# Designing a minibinder for ribosomal protein uS8

The surface in question on uS8, a small ribosomal subunit protein from the Parcubacteria group, includes a short strand bearing a tyrosine, a charged helical turn and several neighboring loops. An 86-residue minibinder covers it with its second and third helices.

Target: MDPVSDMFIRIKNAQRAGHQRVQIPYSRLKHEIAKVLERHGFLDQIERRGKRVRKVLEVGLKGGKDAPAVHDIAFISKPSRRLYSSWRELRAHGRRGIVVVSTPKGVMSGAEARAAKVGGELIAEVW

Starting binder: GEEEIEEEVEEEFREFQERFLPQFKDPEEARAAREFARQMKNLFRNALRREGKVDKEEFLEEGRIGLQHRRKRLREEREERREERQ

Every structure and outcome here is computed, and no affinity is measured. Each trial makes one or more swaps in the current lead, the best binder so far, and is compared with it.

## From the R88 edge to the binder's far side

Which should bind more strongly, the E62S variant or the starting design? The starting design, by prediction. On the third helix, E62 forms a salt bridge with the target's R88. Serine, short and neutral, holds no steady contact, and the binder's E58 loses its bridge to R88 too. New links from the binder's R73 to target residues E32 and S102 apparently cannot compensate.

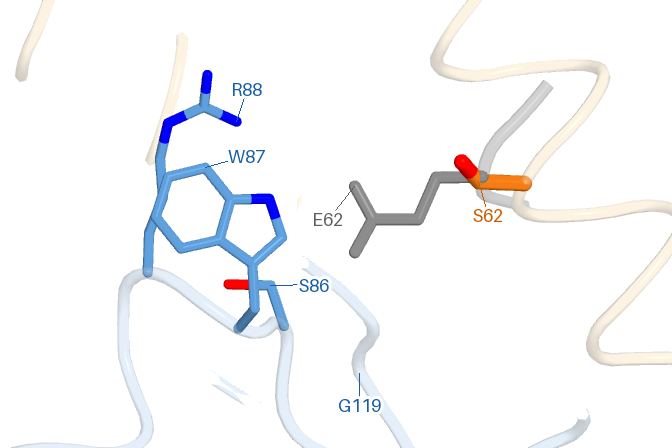
E62S near target residues S86, W87, R88 and G119, with the old side chain gray, the new one orange and the target's residues blue. Throughout, dashed lines are the polar contacts of just the one model drawn; the text counts only contacts that most of the models share.

Might I65F+R70K be expected to bind more poorly? Yes, far more poorly. In the lead, I65 rests on the target's P104, and R70 lies against the target's R82 despite their like charges. The variant cannot be placed reliably on the target, so its contacts offer no explanation, and neither swap can be singled out.

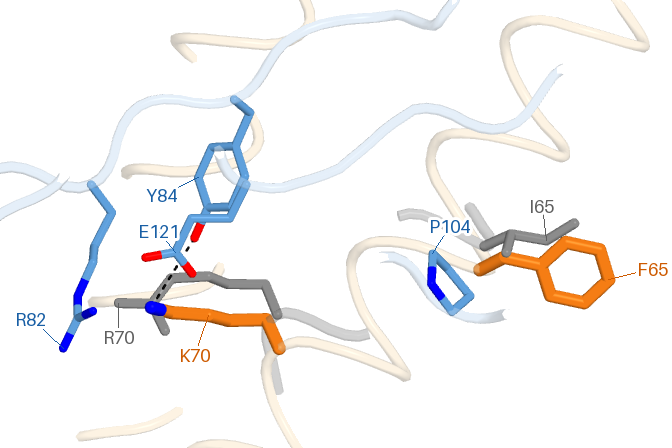
I65F+R70K with target residues R82, Y84, P104 and E121.

Would E7R outcompete the current lead? Plausibly not; the predictions are evenly matched. Position 7, on the first helix, makes no steady target contact with either charge. The starting design remains the lead.

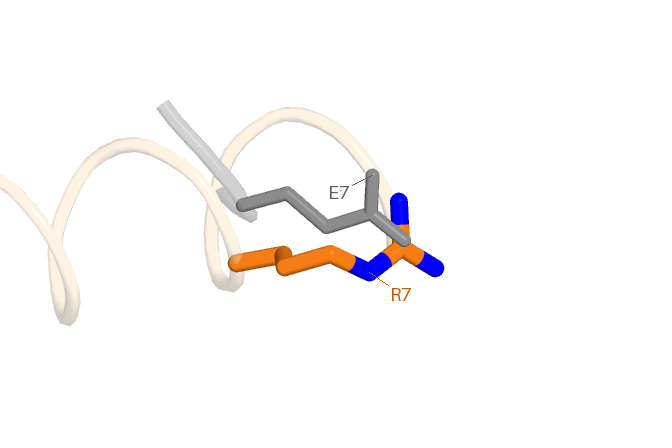
E7R, with no target residue close enough to draw.

## Around E89

In what direction, if any, would E12L+N46R move binding? Upward, in the prediction. On the second helix, N46 only grazes the target's E89, whereas the longer, positive arginine forms a salt bridge with it. Position 12, on the first helix, stays out of contact. The bridge is the likelier cause, though the swaps are not separated, and both carry forward.

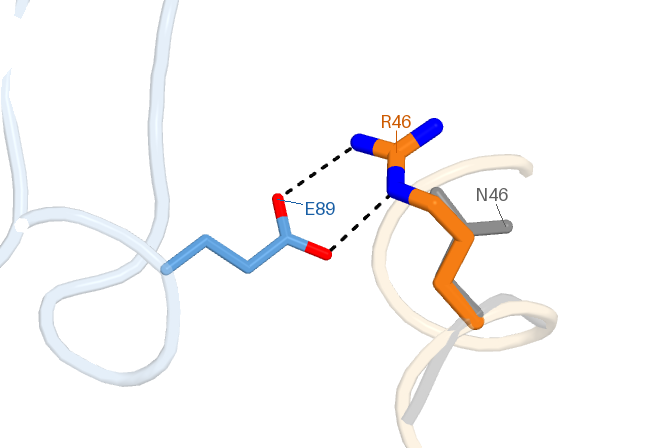
N46R with the target's E89.

Does A47R, one position along, disrupt the association? Yes, weaker binding is predicted. Alanine makes no steady contact. Arginine gains a hydrogen bond to the target's S86 but sits close to the target's R88, and the binder's L43 slips off the target's S85. Repulsion between the arginines may outweigh the new bond.

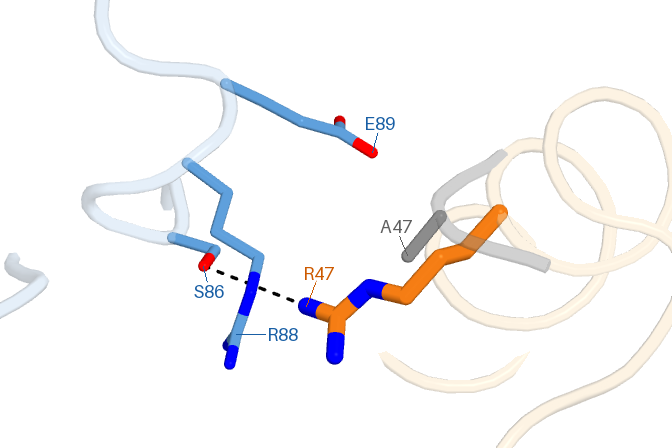
A47R with target residues S86, R88 and E89.

## Along the third helix

Is G66M bad news for binding? No, it is predicted to be good news. Glycine has no side chain to offer, while methionine reaches the target's G119 and G120, probably filling space that these small residues leave open. The binder's E62 also settles against the target's S86 and hydrogen-bonds to the backbone of W87. M66 joins the lead.

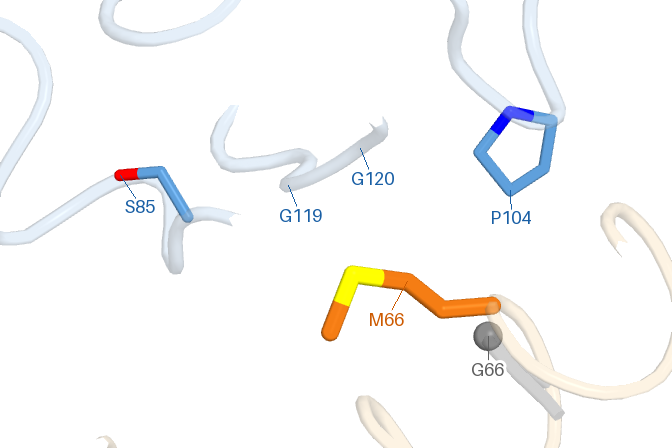
G66M with target residues S85, P104, G119 and G120.

How does R73E rank against the current lead? Their predicted binding looks equivalent. R73 lies against the target's L29, while glutamate merely brushes the target's S102. The L29 contact therefore seems dispensable, although the lead keeps its arginine.

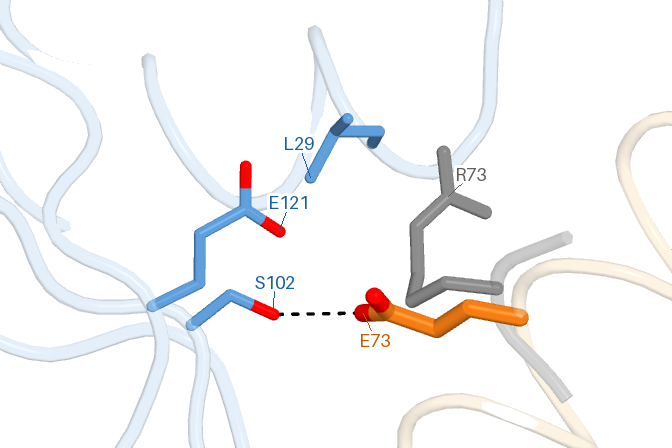
R73E with target residues L29, S102 and E121.

Might R46N+M66G bind more poorly? Yes, poorer binding is expected. Restoring these starting residues removes both the bridge to the target's E89 and the packing on its G119 and G120. The binder's E62 also gives up its contacts with target residues S86 and W87. This supports keeping the pair, without dividing the credit.

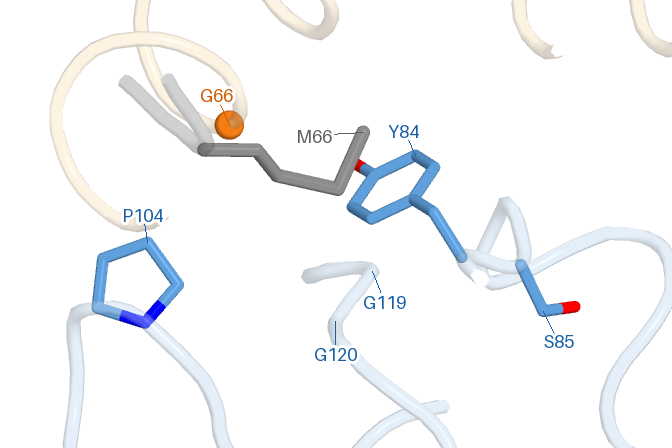
M66G with target residues Y84, S85, P104, G119 and G120.

## The stretch from R81 to E89

Would L43F+E62A outcompete the current lead? Plausibly not; they are modelled as about equal. On the second helix, L43 covers the target's Y84 and S85, and phenylalanine extends that cover to S86. Alanine loses all of E62's steady contacts, but the binder's E51 picks up a bridge to the target's R88. These gains may offset the loss, which could explain the contrast with E62S.

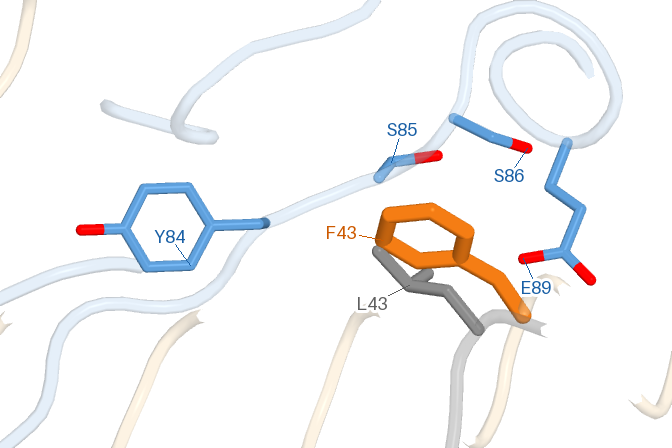
L43F with target residues Y84, S85, S86 and E89.

Which way would L43K+E62Y, at the same positions, move binding? Sharply downward, by prediction. The lead's packing on the target's Y84 and bridge to its R88 give way to a complex too uncertain to interpret. A charge at a packing position could be costly, as could a bulky ring replacing an acid, but this trial cannot distinguish the two.

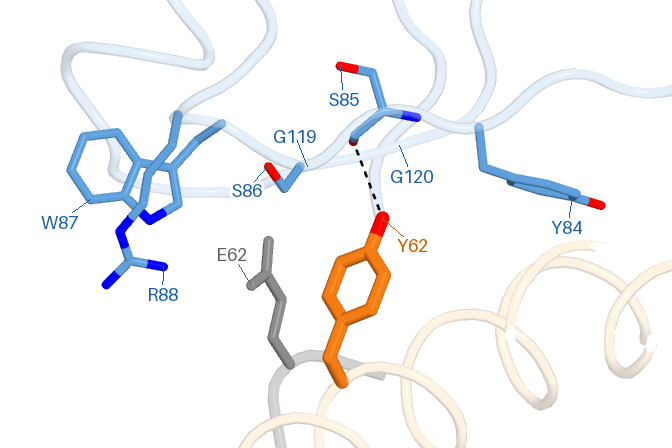
E62Y with target residues Y84 through R88, G119 and G120.

Does Q39E+E77K disrupt the association? No, it is predicted to be about unchanged. Q39, on the second helix, hydrogen-bonds to the target's backbone at R82 and Y84. Glutamate lacks the amide donor and loses those bonds, but bridges to the target's R81 and still lies against Y84. On the third helix, lysine forfeits E77's bridge to the target's R82. Gains and losses may cancel, and neither swap is kept.

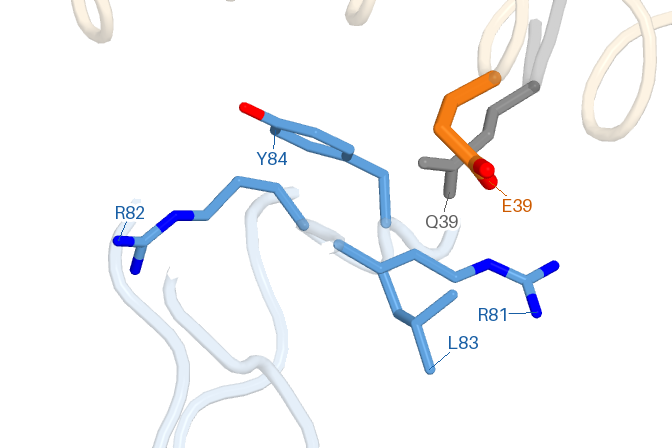
Q39E with target residues R81, R82, L83 and Y84.

Is R50E bad news for binding? Neither good nor bad, the prediction says. R50, on the second helix, bridges to the target's E89, and glutamate has no steady partner. The binder's R46 already pairs with E89, which may make R50 redundant. The lead stays as it is.

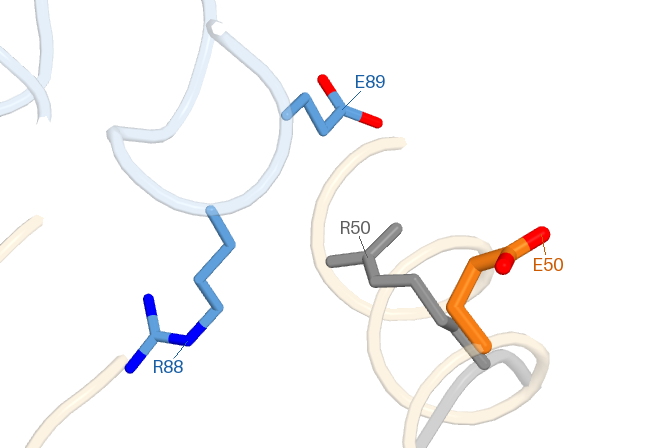
R50E with target residues R88 and E89.

## Beside R82 and Y84

Which should bind more strongly, E35L+F36W or the current lead? The lead, by a wide predicted margin. On the second helix, E35 skims the target's S80, R81 and R82, while leucine makes no steady contact. Tryptophan meets the target's Y84 as F36 does, yet farther away the binder's F59 and E62 lose contacts with the target's R88 and S86, respectively. The larger ring might shift the binder, but the contacts do not clearly explain so large a drop.

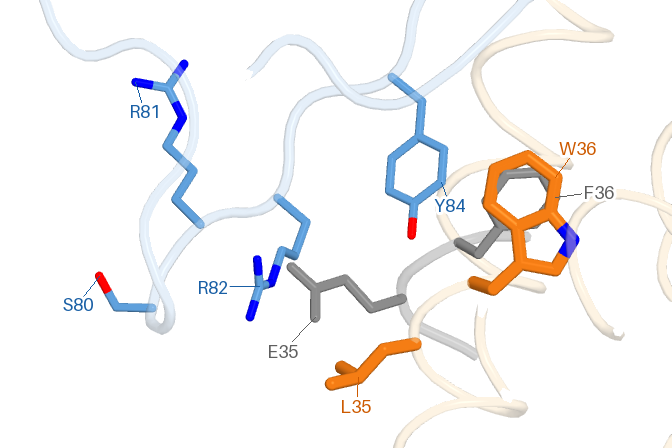
E35L+F36W with target residues S80, R81, R82 and Y84.

Might E35D be expected to bind more poorly? No, binding should be similar. The shorter acid only grazes the target's R82 and Y84, so one faint contact pattern replaces another. Because aspartate keeps the charge, this does not settle which swap matters in the previous trial. The lead retains E35.

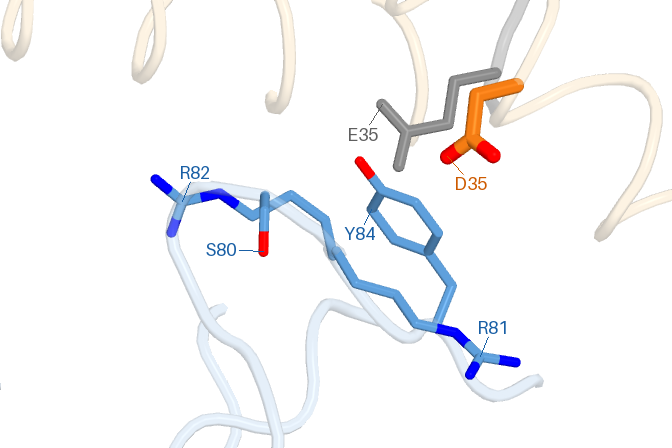
E35D with target residues S80, R81, R82 and Y84.

Would R70Y+E77D outcompete the current lead? No, it is predicted to lose. Tyrosine still lies against the target's R82 and Y84 and removes a like-charge pairing, but it lacks R70's hydrogen bond to Y84. The shorter aspartate loses E77's bridge to the target's R82. Since that bridge also disappears in Q39E+E77K without a net penalty, suspicion leans toward position 70, though it is not isolated.

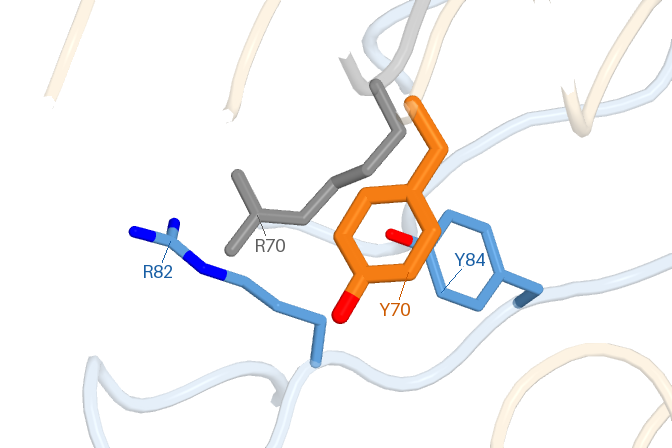
R70Y with target residues R82 and Y84.

## Over Y84 and P104

In what direction, if any, would L43M+I65H move binding? Upward, as modelled. Flexible methionine keeps leucine's contacts with the target's Y84 and S85 and adds S86. Histidine replaces isoleucine against the target's P104, while the binder's R50 lets go of the target's E89. A closer fit at either position could explain the gain, and both swaps are kept.

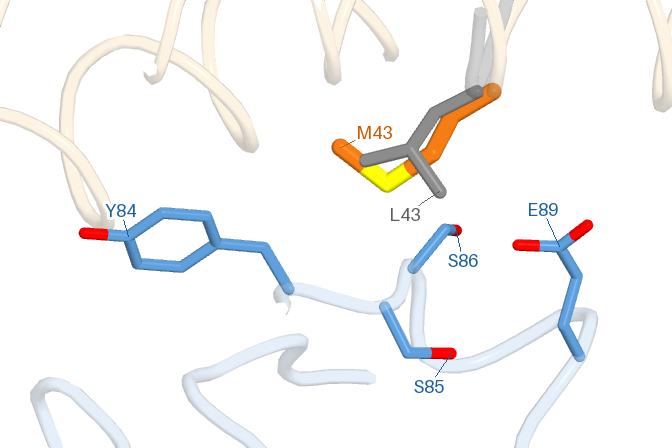
L43M with target residues Y84, S85, S86 and E89.

## What uS8 wants from a binder

The best design carries E12L+L43M+N46R+I65H+G66M. It is predicted to bind far better than the start, with a confidently modelled interface.

Final binder: GEEEIEEEVEELFREFQERFLPQFKDPEEARAAREFARQMKNMFRRALRREGKVDKEEFLEEGRHMLQHRRKRLREEREERREERQ

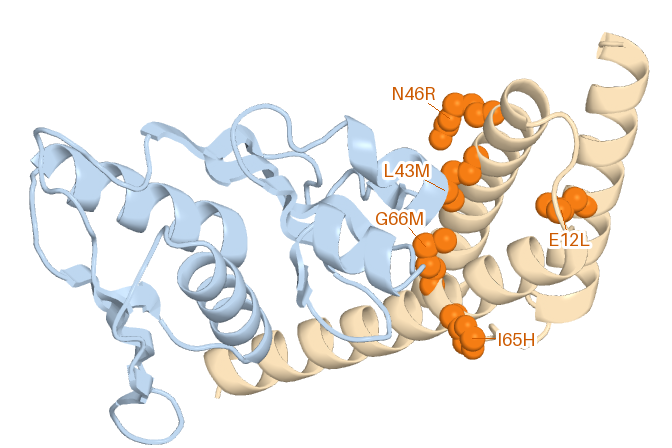
The final complex, with the target pale blue, the binder pale orange and side chains that differ from the start shown as orange spheres.

The predictions favor a binder that covers the target's Y84 through S86 with uncharged side chains, here F36, Q39 and M43, and fills the space over its G119 and G120 with M66. That methionine is the only improvement shown by a single swap. The binder's H65 and H69 lie against the target's P104, and its R70 hydrogen-bonds to Y84.

At the charged edge, the predictions favor arginine at binder position 46 facing the target's E89, and acids at 58 and 62 facing its R88, though E62 can be lost when L43F accompanies the change. Binder positions 7, 50 and 73 tolerate charge reversal.

The single swaps to avoid are A47R, which puts a positive charge beside the target's R88, and E62S. Among the pairs, R70Y+E77D is disfavored, and I65F+R70K, L43K+E62Y and E35L+F36W strongly so. Each introduces a large aromatic residue, but L43F+E62A is tolerated, so the predictions suggest caution with bulk at those particular sites rather than everywhere.